The binder covers a surface of a DUF551 domain-containing protein from Eikenella that combines an exposed strand edge, a cluster of basic side chains and a neighbouring patch rich in tyrosine.

Target sequence: MDYQQFAFGDLVRFIDADNAPEKEARNLFVVQKGGRLCRIASEYYSYLIPAKNLEIVPKTPWIAPTEKLPEAEKPVAILVVGEEQDYCDIDAIDPQTNDWINYPASPAEYAVAYWMPLPRQLLEQARGEAERLPDGRYQIFEKAT

Starting binder, a 71-residue miniprotein: MKPLGPVKIEFAGVSDELEPELRRIKDDYDKLLKSAKSKAEQERVIDEMLDKIEEAVEEADETPVFVRIKR

In silico complex, binder last:
């Protein structure tokens, strides 16, 4: 096995992001499934991509929504527990319902068991409204309403 | 609840021989993707489709640049 082993729930980014074909390829992704070809997700995109093109990004511990919800409308990594399998995705809280936008409560089918802030989002919270990143990545994380 | 948007799939760096097989797999899942009623169902269908795509890529012993799904 001549490839890096990524685990479910790892945060990753593309190696050599300056040569990436799309601006969102410079963002952070959550690993959905490791392997020679990794399955990764961001807010609007998922990829199946060779592990050799990815690198690990440090992350914070997963947080239970029952202990604390993330700031509404800010995308975060989530861990979804399903009937047959668990999986990771990206979602945000709807401020009007106080529930997940893409994974609203459906306890017979799934539950969002944990969430984790994305590192850029933590930096933005520490400085208030962070300025646009030089490569435009901030726009990738701003979701149209 | 936001309505589910169309799912678009892109292949990069696949051979002329592999691409039609990947297109057929995508076509096999199109009806299920359009009929999905929740994000969770959509993700389950995408996950299954990606399992099939990965199997085909591995059987062909190829390394694509990427398979990308836009929601």
């Amino acid at each position: 096995m001549d490839y890096q082993q990524f685990a479910f729930g790892d945060l990753v980014r593309f190696i050599d992001a300056d040569n990436a074909p799309e601006k969102e390829a410079r963002n952070l992704f959550v690993v959905q499934k490791g392997g020679r070809l990794c399955r990764i997700a961001s807010e609007y995109y998922s990829y199946l991509i060779p592990a050799k093109n990815l690198e690990i990004v440090p992350k914070t511990p997963w947080i239970a929504p029952t202990e604390k919800l993330p700031e509404a409308e800010k995308p975060v990594a989530i861990l979804v527990v399903g009937e047959e399998q668990d999986y990771c995705d990206i979602d945000a809280i709807d401020p009007q319902t106080n529930d997940w936008i893409n994974y609203p409560a459906s306890p017979a089918e799934y539950a969002v068991a944990y969430w984790m802030p994305l590192p850029r989002q933590l930096l933005e919270q520490a400085r208030g409204e962070a300025e646009r990143l030089p490569d435009g990545r901030y726009q990738i994380f701003e979701k149209a309403t | 609840m936001k309505p589910l948007g169309p799912v678009k799939i892109e292949f990069a760096g696949v051979s002329d021989e592999l691409e039609p097989e990947l297109r057929r797999i995508k076509d096999d899942y199109d009806k299920l993707l359009k009929s999905a009623k929740s994000k969770a169902e959509q993700e389950r269908v995408i996950d299954e489709m990606l399992d099939k795509i990965e199997e085909a890529v591995e059987e062909a012993d190829e390394t694509p640049v990427f398979v990308r799904i836009k929601r």

The binder's second strand pairs with target residues Y44 to L48, while its second helix presents acidic side chains to the target's K33, R36 and R39. All structures and effects described here are model predictions, untested by experiment. Each round alters the working design, the best so far.

Round 1, T63Y+F66M+K70W, ranks worse. Y63 keeps the hydrogen bond to target R36 but leaves P50, while M66 and W70 spread over more of the target. The helix loses its backbone hydrogen bond to target R39 and its contact with Y110, which may offset the added packing.

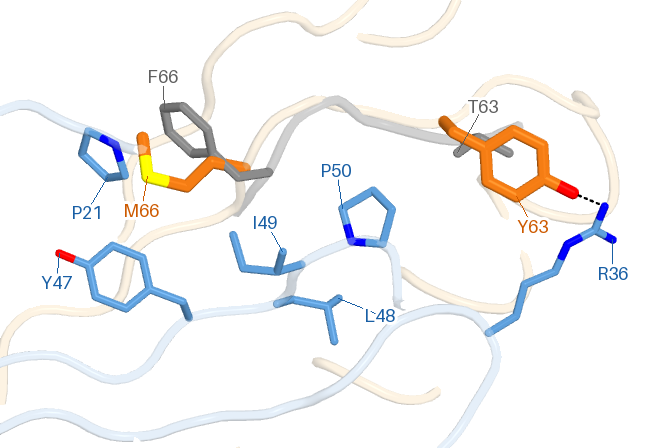
F66M and T63Y near target P21, R36, Y47 and P50, with old side chains gray, new ones orange and target residues blue. Each close-up shows one of several predicted models, with close polar atoms joined by dashes; the text goes by what most predictions agree on, which may be fewer bonds.

In round 2, L50M+E58H+R71Y is predicted to bind much more weakly. The model cannot place it reliably. Histidine gives up the negative charge that paired with target R36, and tyrosine replaces a residue bonded to target Y44 and S46; either could matter.

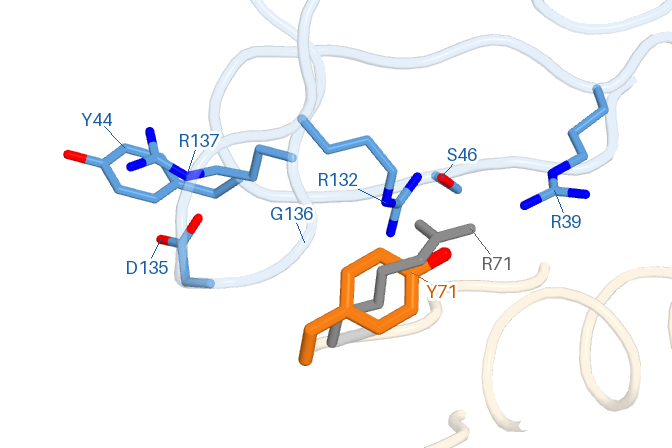
R71Y with target R39, Y44 and S46.

Round 3 tries M1W+D47Y+R68D, expected to be a weaker binder. Y47 on the binder's helix rests against target R39 and Y87 but cannot form the aspartate's salt bridge to R39. W1 loses target P104, and D68 loses target Y45.

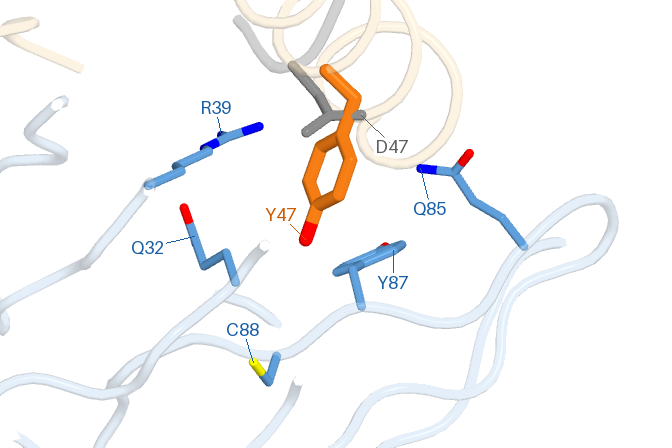
D47Y beside target R39, Q85 and Y87.

K39Q+L50M+T63R, in round 4, is predicted to be tolerated, ranking about level. The binder shifts, Q39 trades the salt bridge with target D89 for a hydrogen bond to R120, and R63 loses steady contact. M50 touches target R39 and L48, so methionine alone is unlikely to explain round 2. The starting sequence stays.

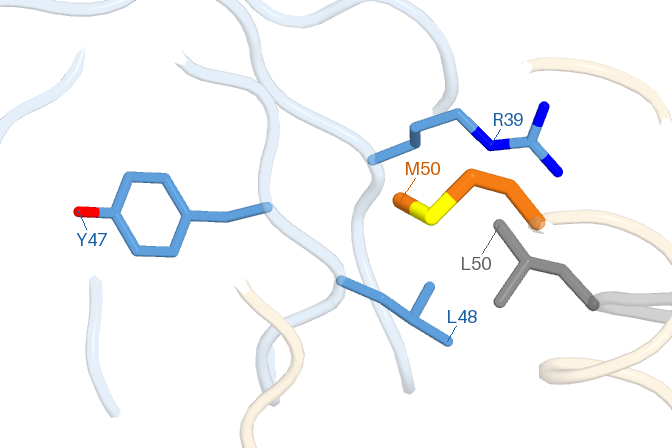
L50M beside target R39, Y47 and L48.

Round 5, R44N+R68N+I69Y, ranks far worse. N44 finds target E84, N68 keeps its tyrosine neighbours, and Y69 adds hydrogen bonds to target R39 and S46. Yet the binder moves and loses target P104 and Y110, perhaps to accommodate the large ring on its strand.

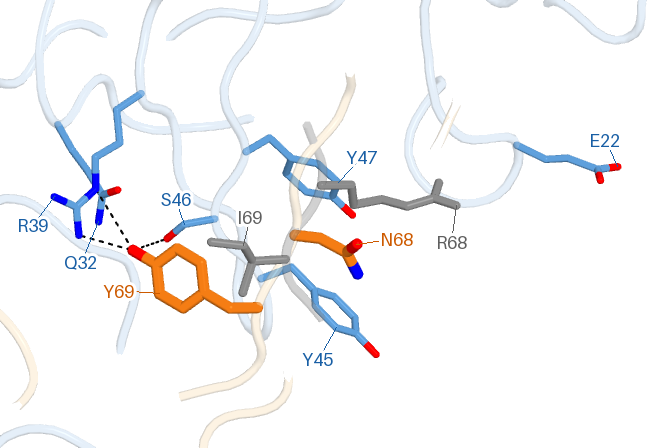
I69Y and R68N near target R39, Y45, S46 and Y47.

With K39T+L50E+D51W, round 6 is much less likely to bind, by the model, and has no dependable placement. The substitutions remove the helix's salt bridges to target D89, K33 and R39 and put a charge where leucine lay against R39, all plausible costs.

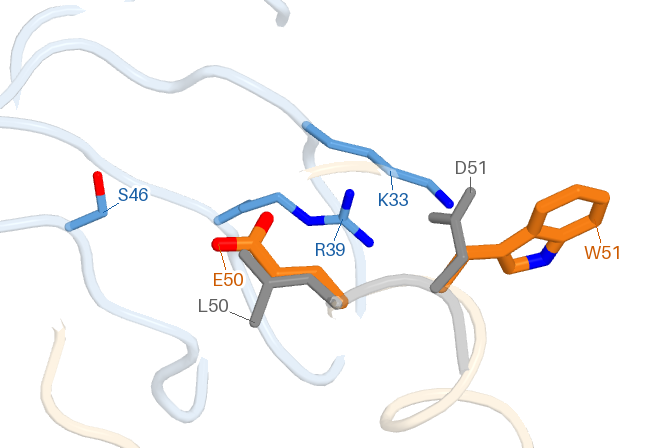
L50E and D51W, overlaid on the earlier design's pose, with target K33, R39 and S46.

In round 7, A40R+E54D+I69E is predicted to be highly damaging. The binding geometry is again uncertain. Arginine may crowd target Y110, where alanine sat, the shorter aspartate may miss target R39, and glutamate favors a strand less than isoleucine does.

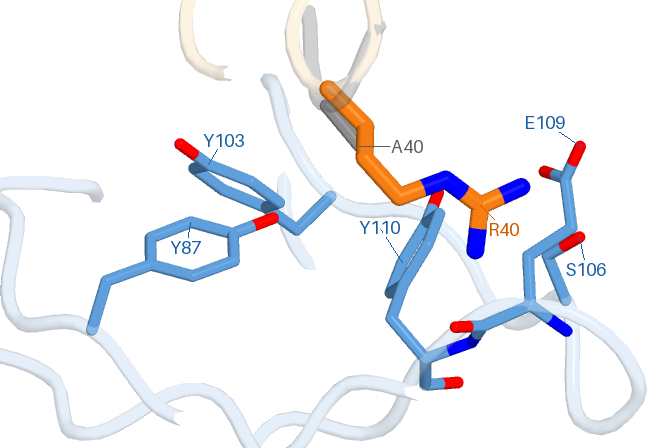
A40R, overlaid on the earlier design's pose, near target Y87, Y103 and Y110.

Round 8 brings K2R+D47A+R71G, expected to be a far weaker binder, with no trustworthy complex. K2 only grazed target I101, so the likelier causes are the loss of D47's bonds to target R39 and Q85, or a flexible glycine at the end of the paired strand.

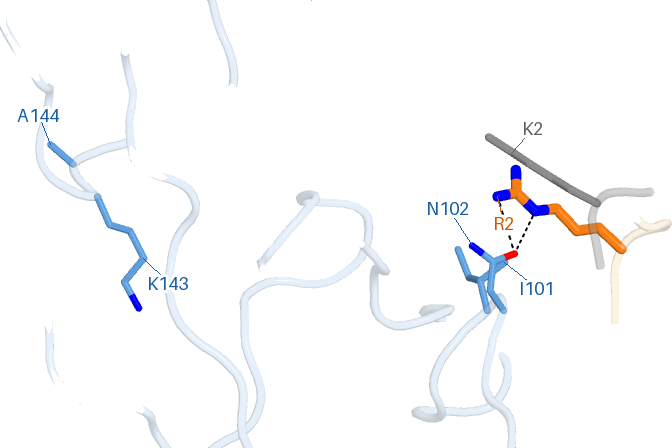
K2R near target I101 and N102.

E54H+R68H+I69M ranks worse in round 9. H54 turns to target R36 and L37, abandoning the salt bridge with R39, while M69 reaches that arginine and H68 loses target Y45. The binder shifts and D51 also lets go of target R39, suggesting that the charge network has been disturbed.

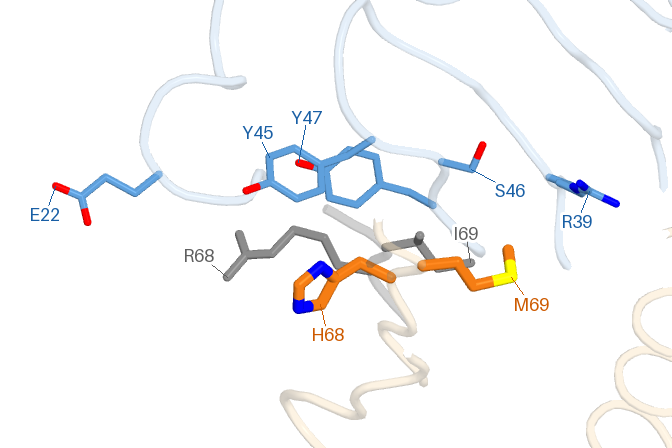
R68H and I69M near target R39, Y45, S46 and Y47.

Round 10, R44E+D47E+F66E, is predicted to bind much more weakly, and its position on the target is unresolved. E47 keeps the charge but changes its reach, and E66 puts an acid where a ring met target Y47. Their effects cannot be separated.

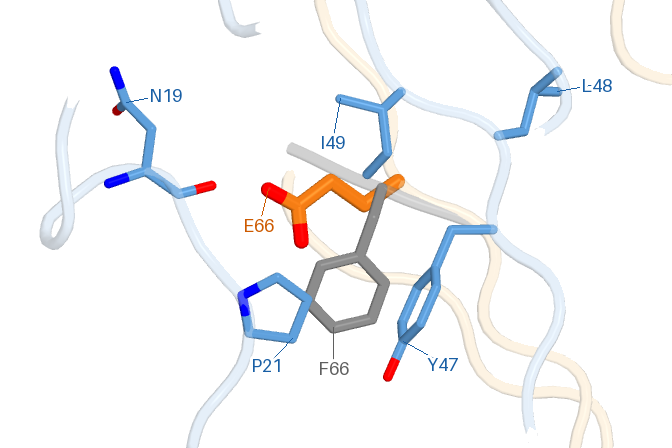
F66E near target P21, Y47 and I49.

In round 11, K39L+L50K+V67I ranks far worse. I67 preserves the pairing with target L48, but L39 loses target D89, N102 and Y103. K50 bonds to target S46 while bringing a positive charge beside R39, possibly an unfavorable pairing. The binder's R71 also detaches from target Y44 and S46.

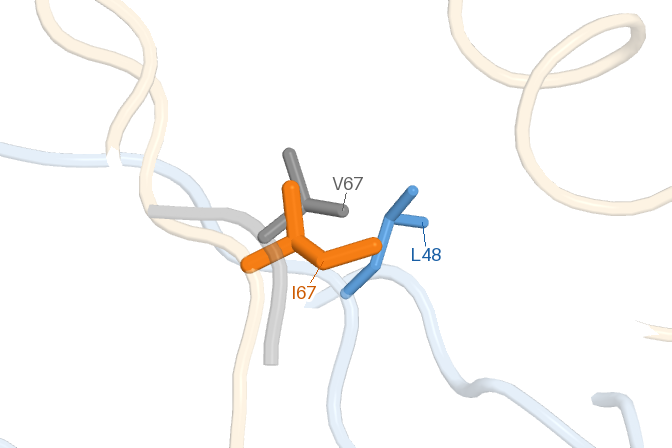
V67I against target L48.

Round 12, K39R+I69V, is predicted to bind more tightly and becomes the working design. The binder's new R39 keeps the salt bridge to target D89 and the contacts with N102 and Y103, and V69 keeps the backbone pairing with target S46. Arginine's flat charged group suits acidic and aromatic neighbours, but the nearly unchanged contacts do not explain the gain.

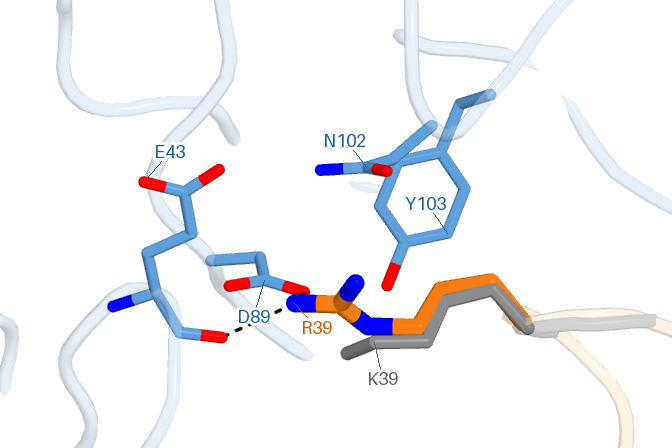
K39R with target D89, N102 and Y103.

R39Q+R44L+E62M, in round 13, is much less likely to bind, by the model. None of the new residues holds steady contact, the binder shifts, and E58 loses target R36. Glutamine at binder position 39 was tolerated in round 4, so the lost D89 salt bridge may be only part of the cause.

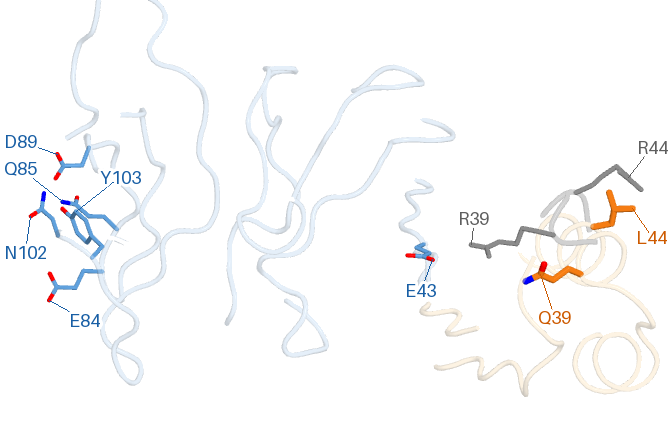
R39Q and R44L near target E84, D89, N102 and Y103.

In round 14, D16P+K31P+R68A is expected to be a far stronger binder and is carried forward. A68 still touches target Y45 and Y47, though it gives up a salt bridge that the arginine had formed with target E24. The binder's E43 gains target Q32, and V65 gains N19. Neither proline contacts the target steadily, so any effect of theirs is probably on the binder's own shape. A smaller residue 68 may let the strand settle, but no substitution can be credited alone.

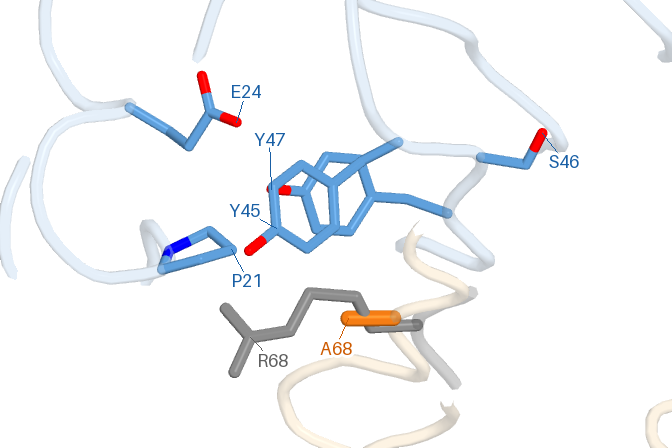
R68A near target E24, Y45 and Y47.

Round 15, L50Y+E58D+V65Q, ranks better and becomes the working design. Where leucine touched target R39 and L48, Y50 also covers S46 and Y47 and hydrogen-bonds to their backbone. Tyrosine plausibly suits this spot because it offers both a ring for packing and a hydroxyl for the strand edge. D58 retains the salt bridge to target R36, and Q65 turns simple contact with target N19 into hydrogen bonds to the backbone of D18 and N19.

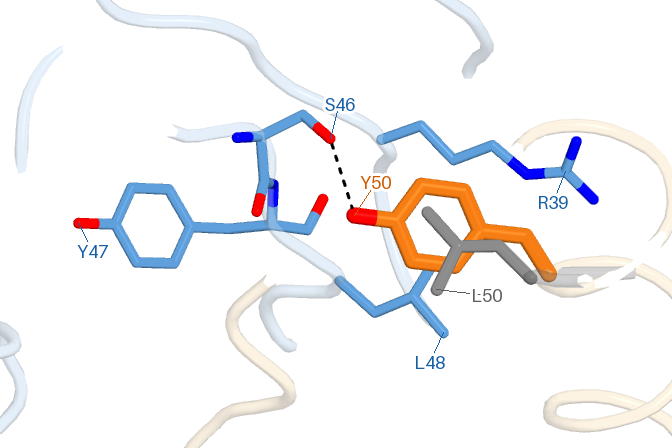
L50Y with target R39, S46, Y47 and L48.

In round 16, Y50E+Q65E+A68K is predicted to be highly damaging. E50 still reaches target R39 and S46 but loses Y47, L48 and the backbone bonds. E65 lacks glutamine's hydrogen-bond donor and leaves target D18 and N19. K68's new salt bridge to target E22 apparently does not compensate.

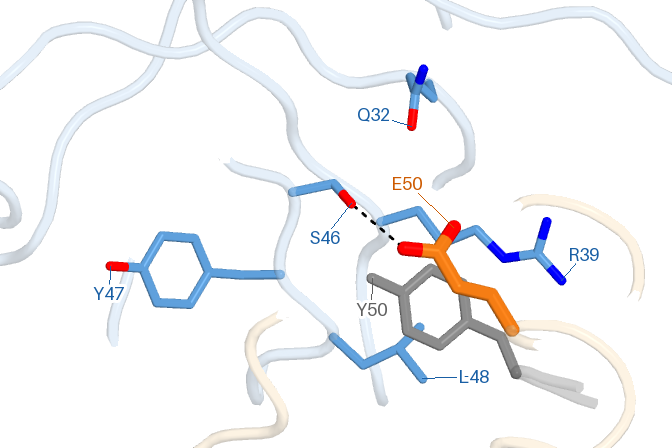
Y50E with target R39, S46, Y47 and L48.

The best design overall comes from round 15 and carries D16P+K31P+K39R+L50Y+E58D+V65Q+R68A+I69V. It ranks far better than the start, with a confidently modelled interface.

Final sequence: MKPLGPVKIEFAGVSPELEPELRRIKDDYDPLLKSAKSRAEQERVIDEMYDKIEEAVDEADETPQFVAVKR

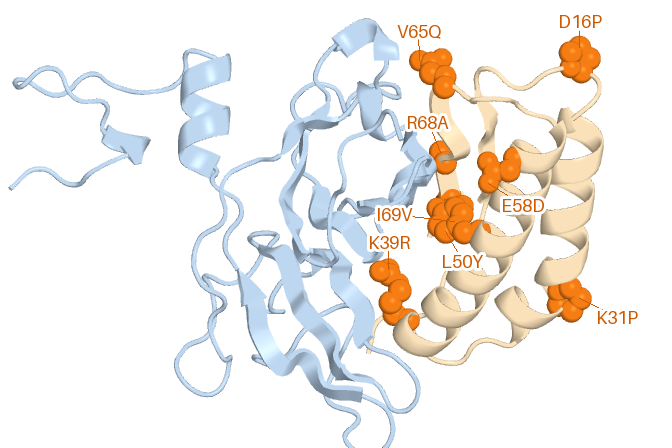
The final complex, with the target pale blue, the binder pale orange and side chains that differ from the start as orange spheres.

For this target, the predictions favor a binder strand paired through positions 67, 69 and 71 with target L48, S46 and Y44, with compact side chains at 67 to 69, phenylalanine at 66 and glutamine at 65. On the helix, they favor acids at 47, 51, 54 and 58 facing target K33, R36 and R39, tyrosine at 50 against the strand edge, arginine at 39 toward target D89 and alanine at 40 beside target Y110. Because substitutions came in groups, these preferences are inferences. The changes to avoid are those seen only in poorer variants: removing the acids around target R39, placing a charge at binder position 50, and putting a large or charged residue at 69.